Point mutations in a minibinder against a DUF1456 domain-containing protein

The starting design was a 63-residue minibinder that lay with its first and second helices against a DUF1456 domain-containing protein from Gammaproteobacteria.

Target sequence, possibly a single domain of the protein: MTNNEILRRIQHSLNLKNAQIIKAFEQAECAVAPNQVNNWLKADSDKSATKMKDKELALFLNGFINLKRGKKEGEQPKPEQTLTNNMIFMKLRIALNMKAEEVLDVLELMGVSLSKYEVGAYFRKPNNKNYKVCDDQLLCDFLNGVQFTNRPDSEEFVA

Starting binder sequence: SAEEFRRIGKVVLKYYKKFIKEGKKEKADQLKEQFIKIHAPSLSPEERKKGIKEVEEEYAKAN

Predicted structure:
Amino acid sequence: MTNNEILRRIQHSLNLKNAQIIKAFEQAECAVAPNQVNNWLKADSDKSATKMKDKELALFLNGFINLKRGKKEGEQPKPEQTLTNNMIFMKLRIALNMKAEEVLDVLELMGVSLSKYEVGAYFRKPNNKNYKVCDDQLLCDFLNGVQFTNRPDSEEFVA
Amino acid sequence: SAEEFRRIGKVVLKYYKKFIKEGKKEKADQLKEQFIKIHAPSLSPEERKKGIKEVEEEYAKAN
């Protein structure tokens, strides 16, 4: 998945307005123009679509954590230059304030049955023996599960 | 499978009860309908009828 696809999936699953995306960037001390947000959200076939970089998605997610959990004073975390699905998954879990049981519940809603120990593998440091790579399908299942509980009136899930 | 449908249904019931407790009956009912829409088609016709009936009966008790 591209960063643009991930942003569109996050926006859809959480029913975010474009203004809330801009506000998330502001919470990471990054000003973005409304047109830049529009261009990131456009379909890949759109001529005016612009590629979202790993650093830009990381800034959004860091700001989204601040928006949901409160912004701490002092220096903000540096955005990652390379953003993995594991990092995206962790940032979303932090932003949504999810306990391990809640992560398991939303995955179960999509037919993904994991133990507490299995789900923990996605949140370990990459150099840990028990680290497991989060693939695109698992990240999608997580976001669809979040959508299920957040938007039960939604007409469709993003595949 | 019918076992998987029931396992998912237990998780859905947890969120259903939460919405009922919050006074959000419409959202709770939407959650139940979405569960049936997404997961009941994977069942055989007989298992689907039984599964939907059990969901309707069990979730009605939470109101």
């Amino acid at each position: 998945m591209t960063n643009n696809e991930i942003l569109r999936r996050i926006q859809h699953s959480l029913n975010l307005k474009n203004a809330q995306i801009i506000k998330a960037f502001e919470q990471a001390e990054c000003a973005v123009a409304p047109n830049q947000v529009n261009n990131w959200l456009k379909a890949d076939s759109d001529k005016s679509a612009t590629k979202m970089k790993d650093k830009e998605l990381a800034l959004f997610l860091n700001g989204f954590i601040n928006l949901k959990r409160g912004k701490k004073e002092g220096e903000q975390p540096k955005p990652e230059q390379t953003l993995t699905n594991n990092m995206i998954f962790m940032k979303l879990r932090i932003a949504l304030n999810m306990k391990a049981e809640e992560v398991l519940d939303v995955l179960e809603l999509m037919g993904v049955s994991l133990s507490k120990y299995e789900v923990g593998a996605y949140f370990r440091k990459p150099n840990n023996k028990n680290y497991k790579v989060c693939d695109d399908q698992l990240l999608c299942d997580f976001l669809n599960g979040v959508q299920f509980t957040n938007r039960p009136d939604s007409e469709e899930f993003v595949a | 499978s019918a076992e998987e449908f029931r396992r998912i249904g237990k998780v859905v019931l947890k969120y259903y009860k939460k919405f009922i407790k919050e006074g959000k009956k419409e959202k709770a009912d939407q959650l139940k309908e979405q569960f049936i829409k997404i997961h009941a088609p994977s069942l055989s016709p007989e298992e689907r009828k039984k599964g939907i009936k059990e969901v309707e009966e069990e979730y009605a008790k939470a109101n």

Binder helix 1 ran along the target helix bearing D105, E108 and L109. Its residues I8, V11 and V12 gathered around target L109, R7 and K14 formed salt bridges with target E108 and D105, respectively, and Y15 touched target D105 and T149. On helix 2, K27, Q30, L31, Q34 and I38 covered target F148 and the following loop, including P152, D153 and F157, while H39 hydrogen-bonded to the backbone of target L109.

All structures and outcomes here are computed predictions, with no binding measurements behind them. Each step mutated the parent, meaning the best design up to that point, and was compared with it. Residues numbered above 100 belong to the target, and the rest to the binder.

1. R7Y, in helix 1, was far inferior to the parent by the score. Arginine had made a salt bridge with target E108 and a hydrogen bond to S113. Tyrosine still leaned against E108 but made neither bond. Losing a flexible, positive side chain beside an acidic residue probably outweighed a new hydrogen bond between binder Y15 and target D105.

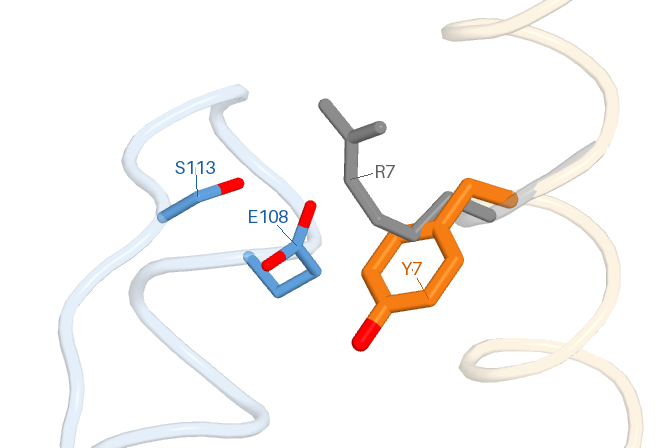
R7Y beside target E108 and S113, with the old side chain in gray, the new one in orange and target residues in blue. Here and below, any dashes link polar atoms that lie close in one sampled model; a bond that most other predictions lack is treated as absent in the text.

2. R7H gave a design that was inferior by the score. Histidine touched target E108 and hydrogen-bonded to it, but the salt bridge and the bond to S113 were gone. Retaining a polar link to E108 may explain why this short, mostly neutral side chain cost less than tyrosine.

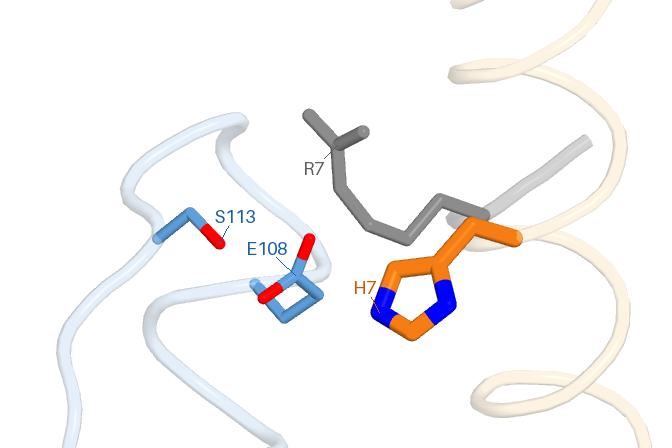
R7H with target E108 and S113.

3. With Y15V, in helix 1, the design was markedly inferior. The tyrosine had spanned target D105 and T149, which lie on different helices, whereas valine reached only T149. Binder K14 made added contact with D105, but this apparently could not replace the broad surface of the ring.

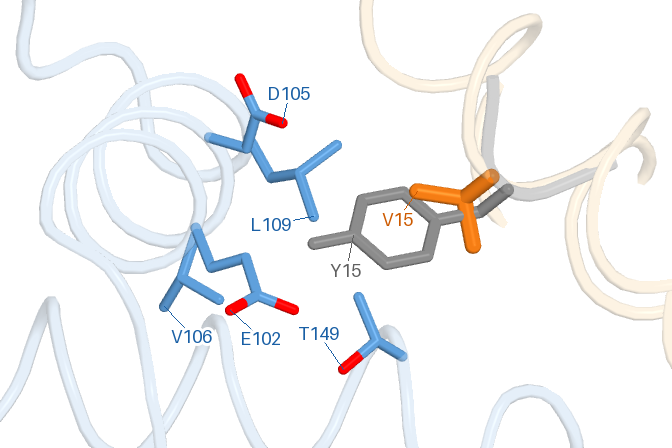
Y15V among target E102, D105, V106, L109 and T149.

4. By the score, V11L in helix 1 was far inferior. Leucine met the same target residues as valine, D105, E108 and L109, so the contacts did not explain the drop. One possibility is that the helices sat too close here to accommodate a longer side chain.

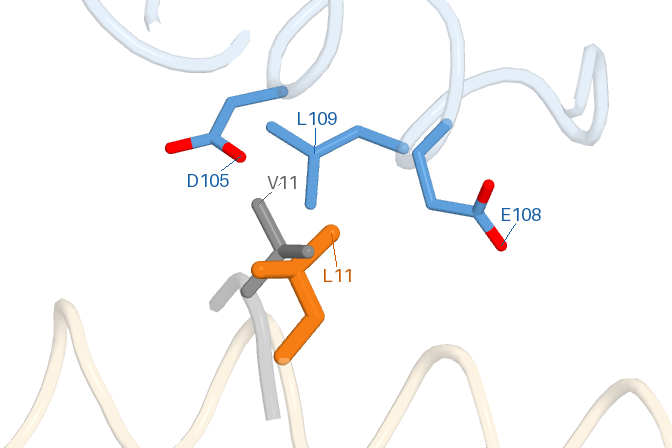
V11L facing target D105, E108 and L109.

5. Q34L, in helix 2, proved greatly inferior to the parent. Glutamine had rested against target F148, P152 and F157 while hydrogen-bonding to the backbone of P152. The variant could not be placed reliably on the target, leaving its contacts unknown. Leucine lacks the side-chain amide, which may have been needed to anchor the target loop.

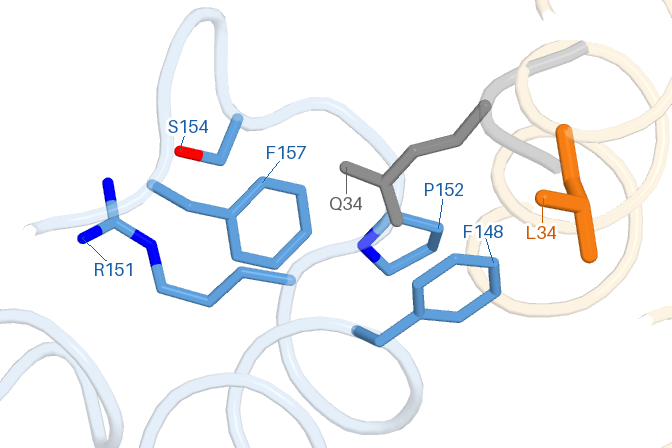
Q34L laid onto the parent's pose, with target F148, R151, P152, S154 and F157.

6. L31I, in helix 2, was superior by the score and became the parent. Isoleucine kept leucine's contacts with target F148 and P152 and also reached T149, while binder Q34 gained a hydrogen bond to the backbone of F148. The isomers are similarly hydrophobic, so the benefit probably came from shape, with the branch nearer the backbone fitting this patch more closely.

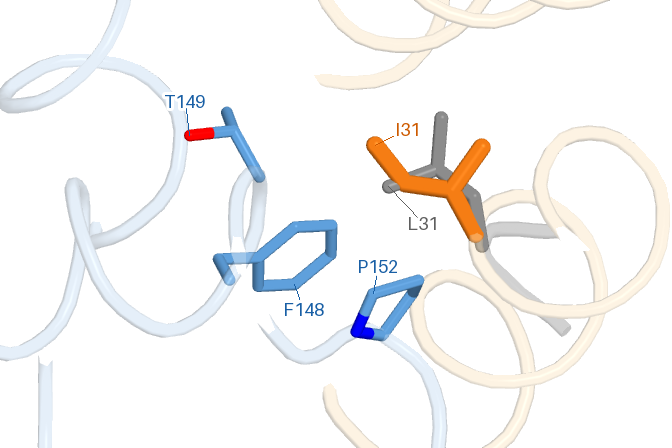
L31I against target F148, T149 and P152.

7. Q34L, now made alongside I31, was far inferior to the new parent. Glutamine there had bonded to the backbone of target F148 and touched F148, P152 and F157. Again the leucine variant had no dependable placement, suggesting that the added contact at position 31 could not stand in for the amide.

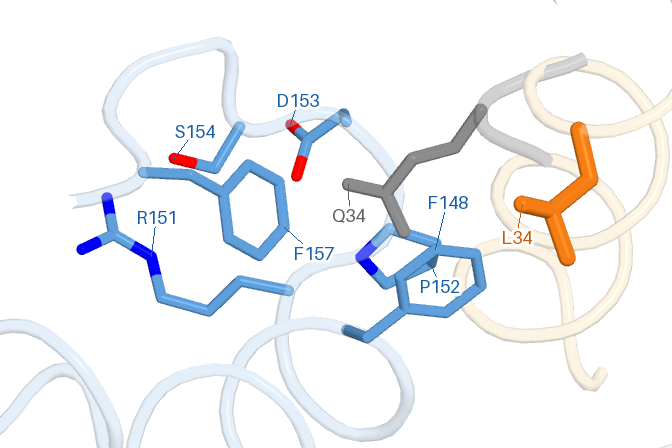
Q34L superimposed on the parent's pose, near target F148, R151, P152, D153, S154 and F157.

8. The helix 2 mutation H39I was inferior by the score. Histidine had hydrogen-bonded to the backbone of target L109, which an isoleucine side chain cannot do, and the new residue made no lasting contact with the target. Elsewhere, binder K27 gained contact with target N150, including a backbone hydrogen bond, and Q34 switched its backbone partner from F148 to S154. These shifts seemingly failed to offset the lost link.

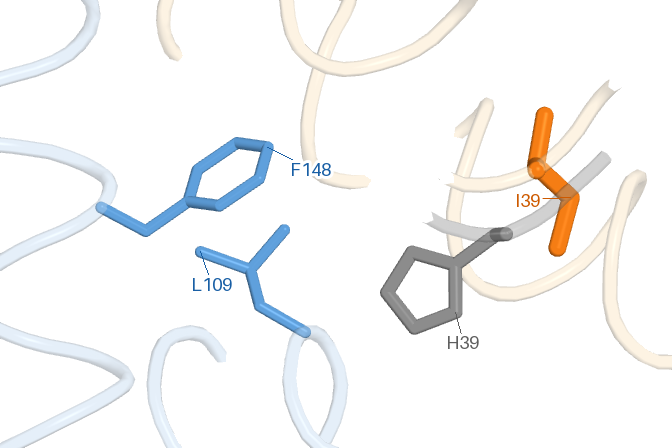
H39I with target L109 and F148.

9. V11I left the design inferior to the parent. Isoleucine preserved the contacts with target D105, E108 and L109, but binder I31 no longer reached target T149. Together with the leucine result, this suggested a tight site where even one added carbon could disturb the seating of the binder.

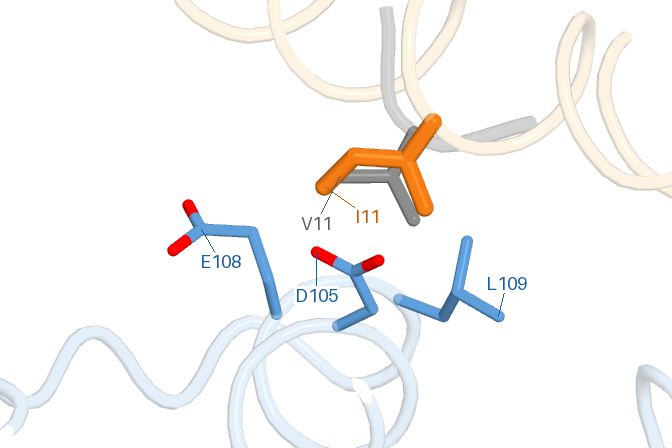
V11I facing target D105, E108 and L109.

10. Q30K, in helix 2, was about level with the parent by the score and was not kept. Lysine lay against target P152 and D153, as glutamine had. No salt bridge to the acidic D153 appeared, consistent with the added charge bringing no clear benefit.

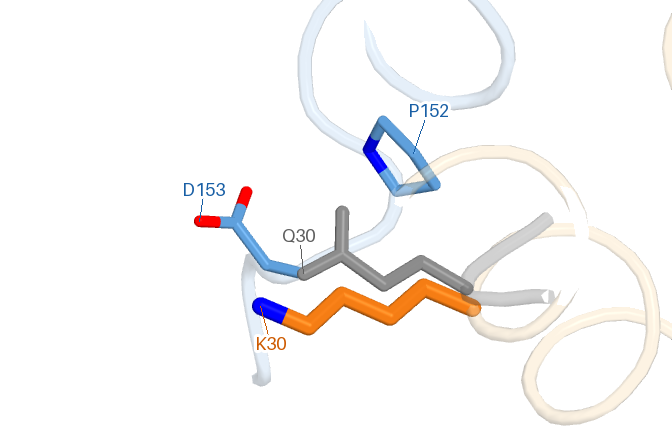
Q30K next to target P152 and D153.

11. I8R, in helix 1, was inferior by a wide margin. In this parent isoleucine touched target E108 and L109, whereas arginine touched only L109. Helix 2 was affected as well: I31 lost target T149, and Q34 lost F157 and traded its backbone bond with F148 for one with S154. A long, charged side chain was probably a poor partner for the nonpolar L109.

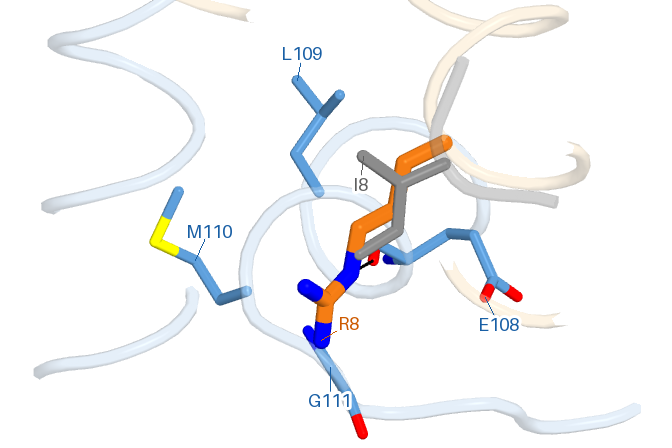
I8R near target E108, L109, M110 and G111.

12. I8Y was far inferior by the score. Tyrosine retained the contacts with target E108 and L109, yet binder I31 lost T149, and Q34 and H39 lost their bonds to the backbones of F148 and L109. Binder K27 gained a bond to the backbone of target N150. As with arginine, extra bulk at position 8 appeared to unsettle helix 2.

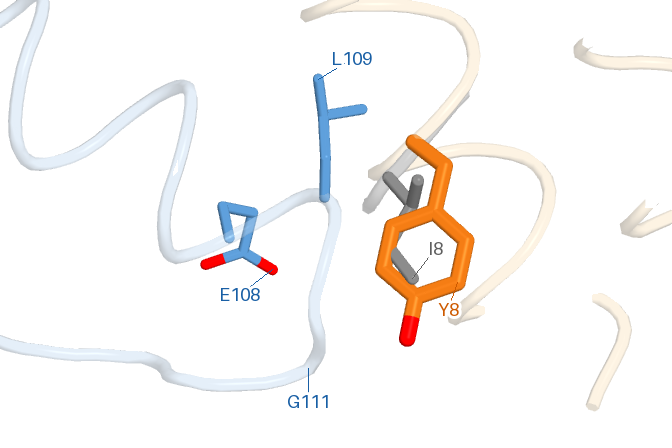
I8Y near target E108, L109 and G111.

13. With I38M, in helix 2, the design was superior by the score, and the mutation was carried forward with L31I. Methionine kept the contacts with target F148 and F157 and extended to M110. Its flexible, unbranched chain probably filled this hydrophobic patch more fully. Binder K27 also gained a hydrogen bond to the backbone of target N150, and Q34 exchanged its bond to the F148 backbone for one to that of S154, so the benefit may not have been purely local.

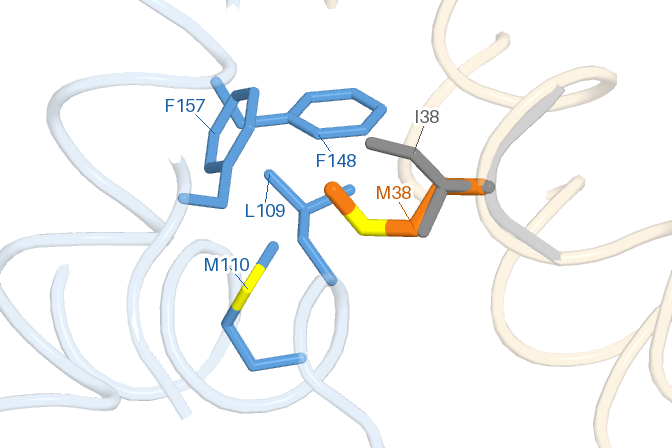
I38M among target L109, M110, F148 and F157.

14. Q34L, made in the L31I/I38M parent, was greatly inferior. Glutamine had been lying against target F148 and F157 and bonding to the backbones of P152 and S154. No trustworthy bound arrangement emerged for leucine, so the methionine a turn away had apparently not made those bonds dispensable.

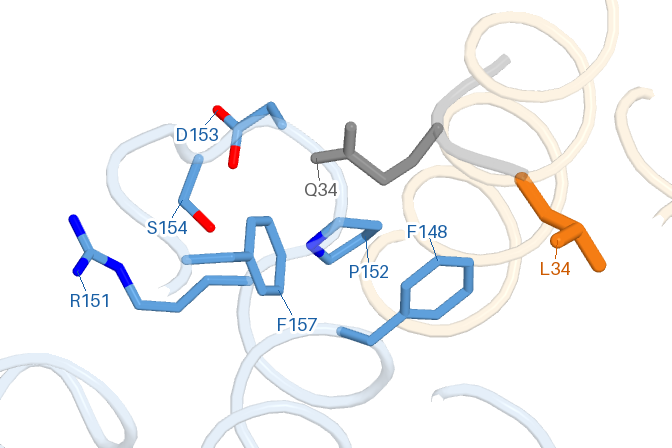
Q34L overlaid on the parent's pose, with target F148, R151, P152, D153, S154 and F157.

15. By the score, Q34M was far inferior, and its position on the target was uncertain. Methionine resembles glutamine in length and flexibility but cannot reproduce its hydrogen bonds to target P152 and S154. This pointed to the missing amide, more than leucine's branched shape, as the likely problem at position 34.

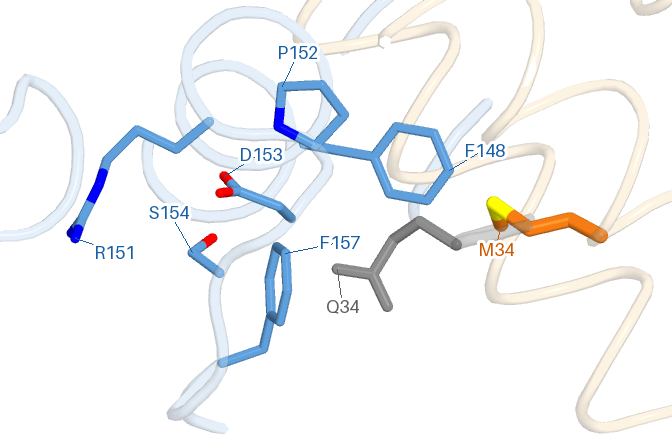
Q34M overlaid on the parent's pose, with target F148, R151, P152, D153, S154 and F157.

16. E33Q, in helix 2, scored on a par with the parent, which was retained. Neither glutamate nor glutamine made persistent contact with the target, so removing this charge presumably mattered little to the interface, even directly beside Q34.

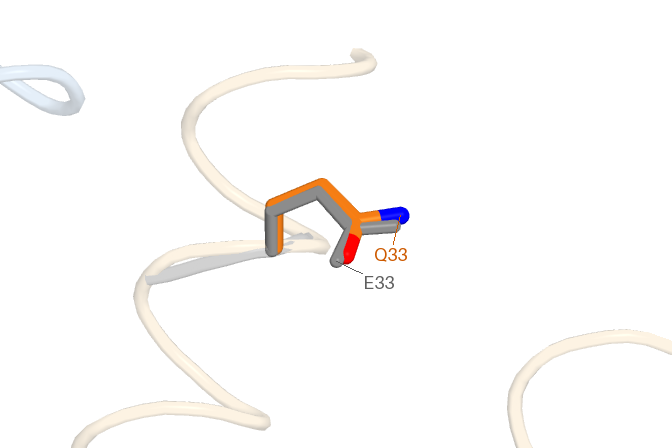
E33Q on the binder, with no target residue near enough to be drawn.

17. V11L, repeated in the L31I/I38M parent, was markedly inferior by the score. Leucine still met target D105, E108 and L109, but binder K27 lost its bond to the N150 backbone and I31 lost contact with T149. These losses on the other helix fitted the idea that a larger residue at position 11 acted as a wedge.

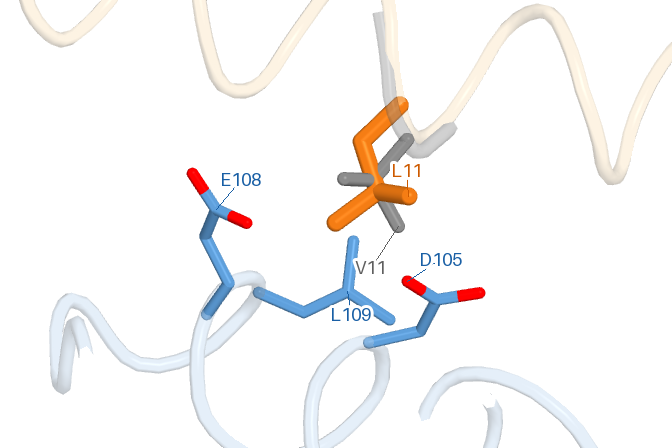
V11L beside target D105, E108 and L109.

18. D29E, in helix 2, left the score essentially unchanged and was not adopted. The mutation lengthened the side chain while keeping its charge, and neither form engaged the target in a sustained way.

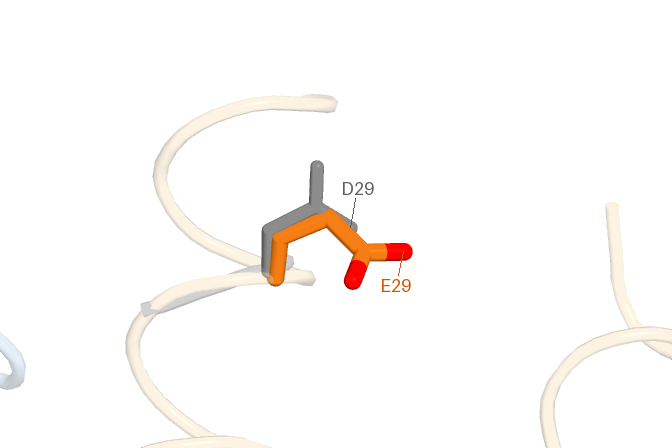
D29E on the binder, with no target residue within drawing range.

19. R7K was roughly equivalent to the parent by the score, and arginine stayed. Lysine touched target E108 without showing arginine's salt bridge or its hydrogen bond to S113. Those particular bonds therefore seemed dispensable. Since tyrosine and histidine had both been inferior, a long, positive side chain near the acidic target helix may have been what mattered.

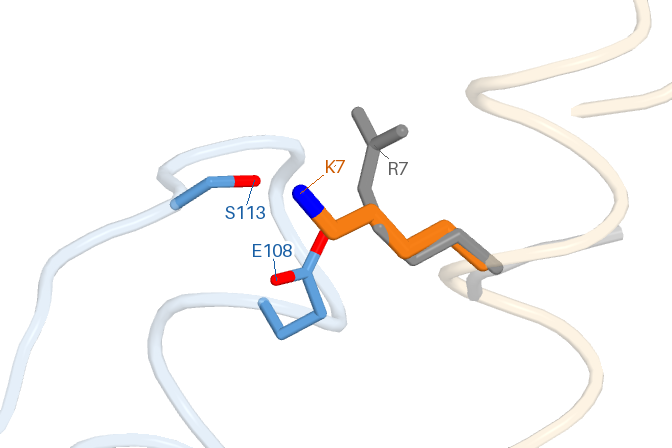
R7K with target E108 and S113.

The best design overall was L31I/I38M, which was superior to the starting design by the score and had a confidently predicted interface. Its model also showed a salt bridge between binder K37 and target E155.

Final binder sequence: SAEEFRRIGKVVLKYYKKFIKEGKKEKADQIKEQFIKMHAPSLSPEERKKGIKEVEEEYAKAN

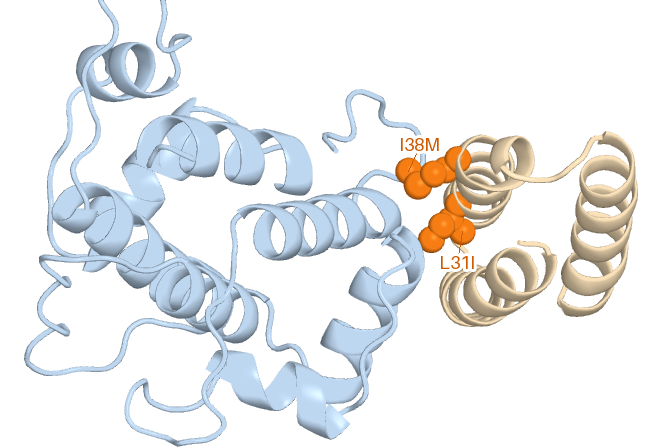
The whole final complex, with the target in pale blue, the binder in pale orange and the side chains changed by L31I/I38M as orange spheres.

Along the target helix bearing D105, E108 and L109, the predictions favored compact hydrophobic residues flanked by positive charge. Valine suited binder position 11 and isoleucine position 8, and every larger replacement tried there was inferior. Position 7 accepted arginine or lysine, and position 15 favored tyrosine, which reached both D105 and T149.

Around target F148 and the following loop, the predictions favored isoleucine at binder position 31 and methionine at 38, together with side chains able to hydrogen-bond to the target backbone: histidine at 39 and especially glutamine at 34. The mutations tried at positions 29, 30 and 33 made little difference. For predicted binding, the changes to avoid were added bulk at 8 or 11, aromatic rings at 7, shortening 15 to valine, and nonpolar replacements at 34 or 39.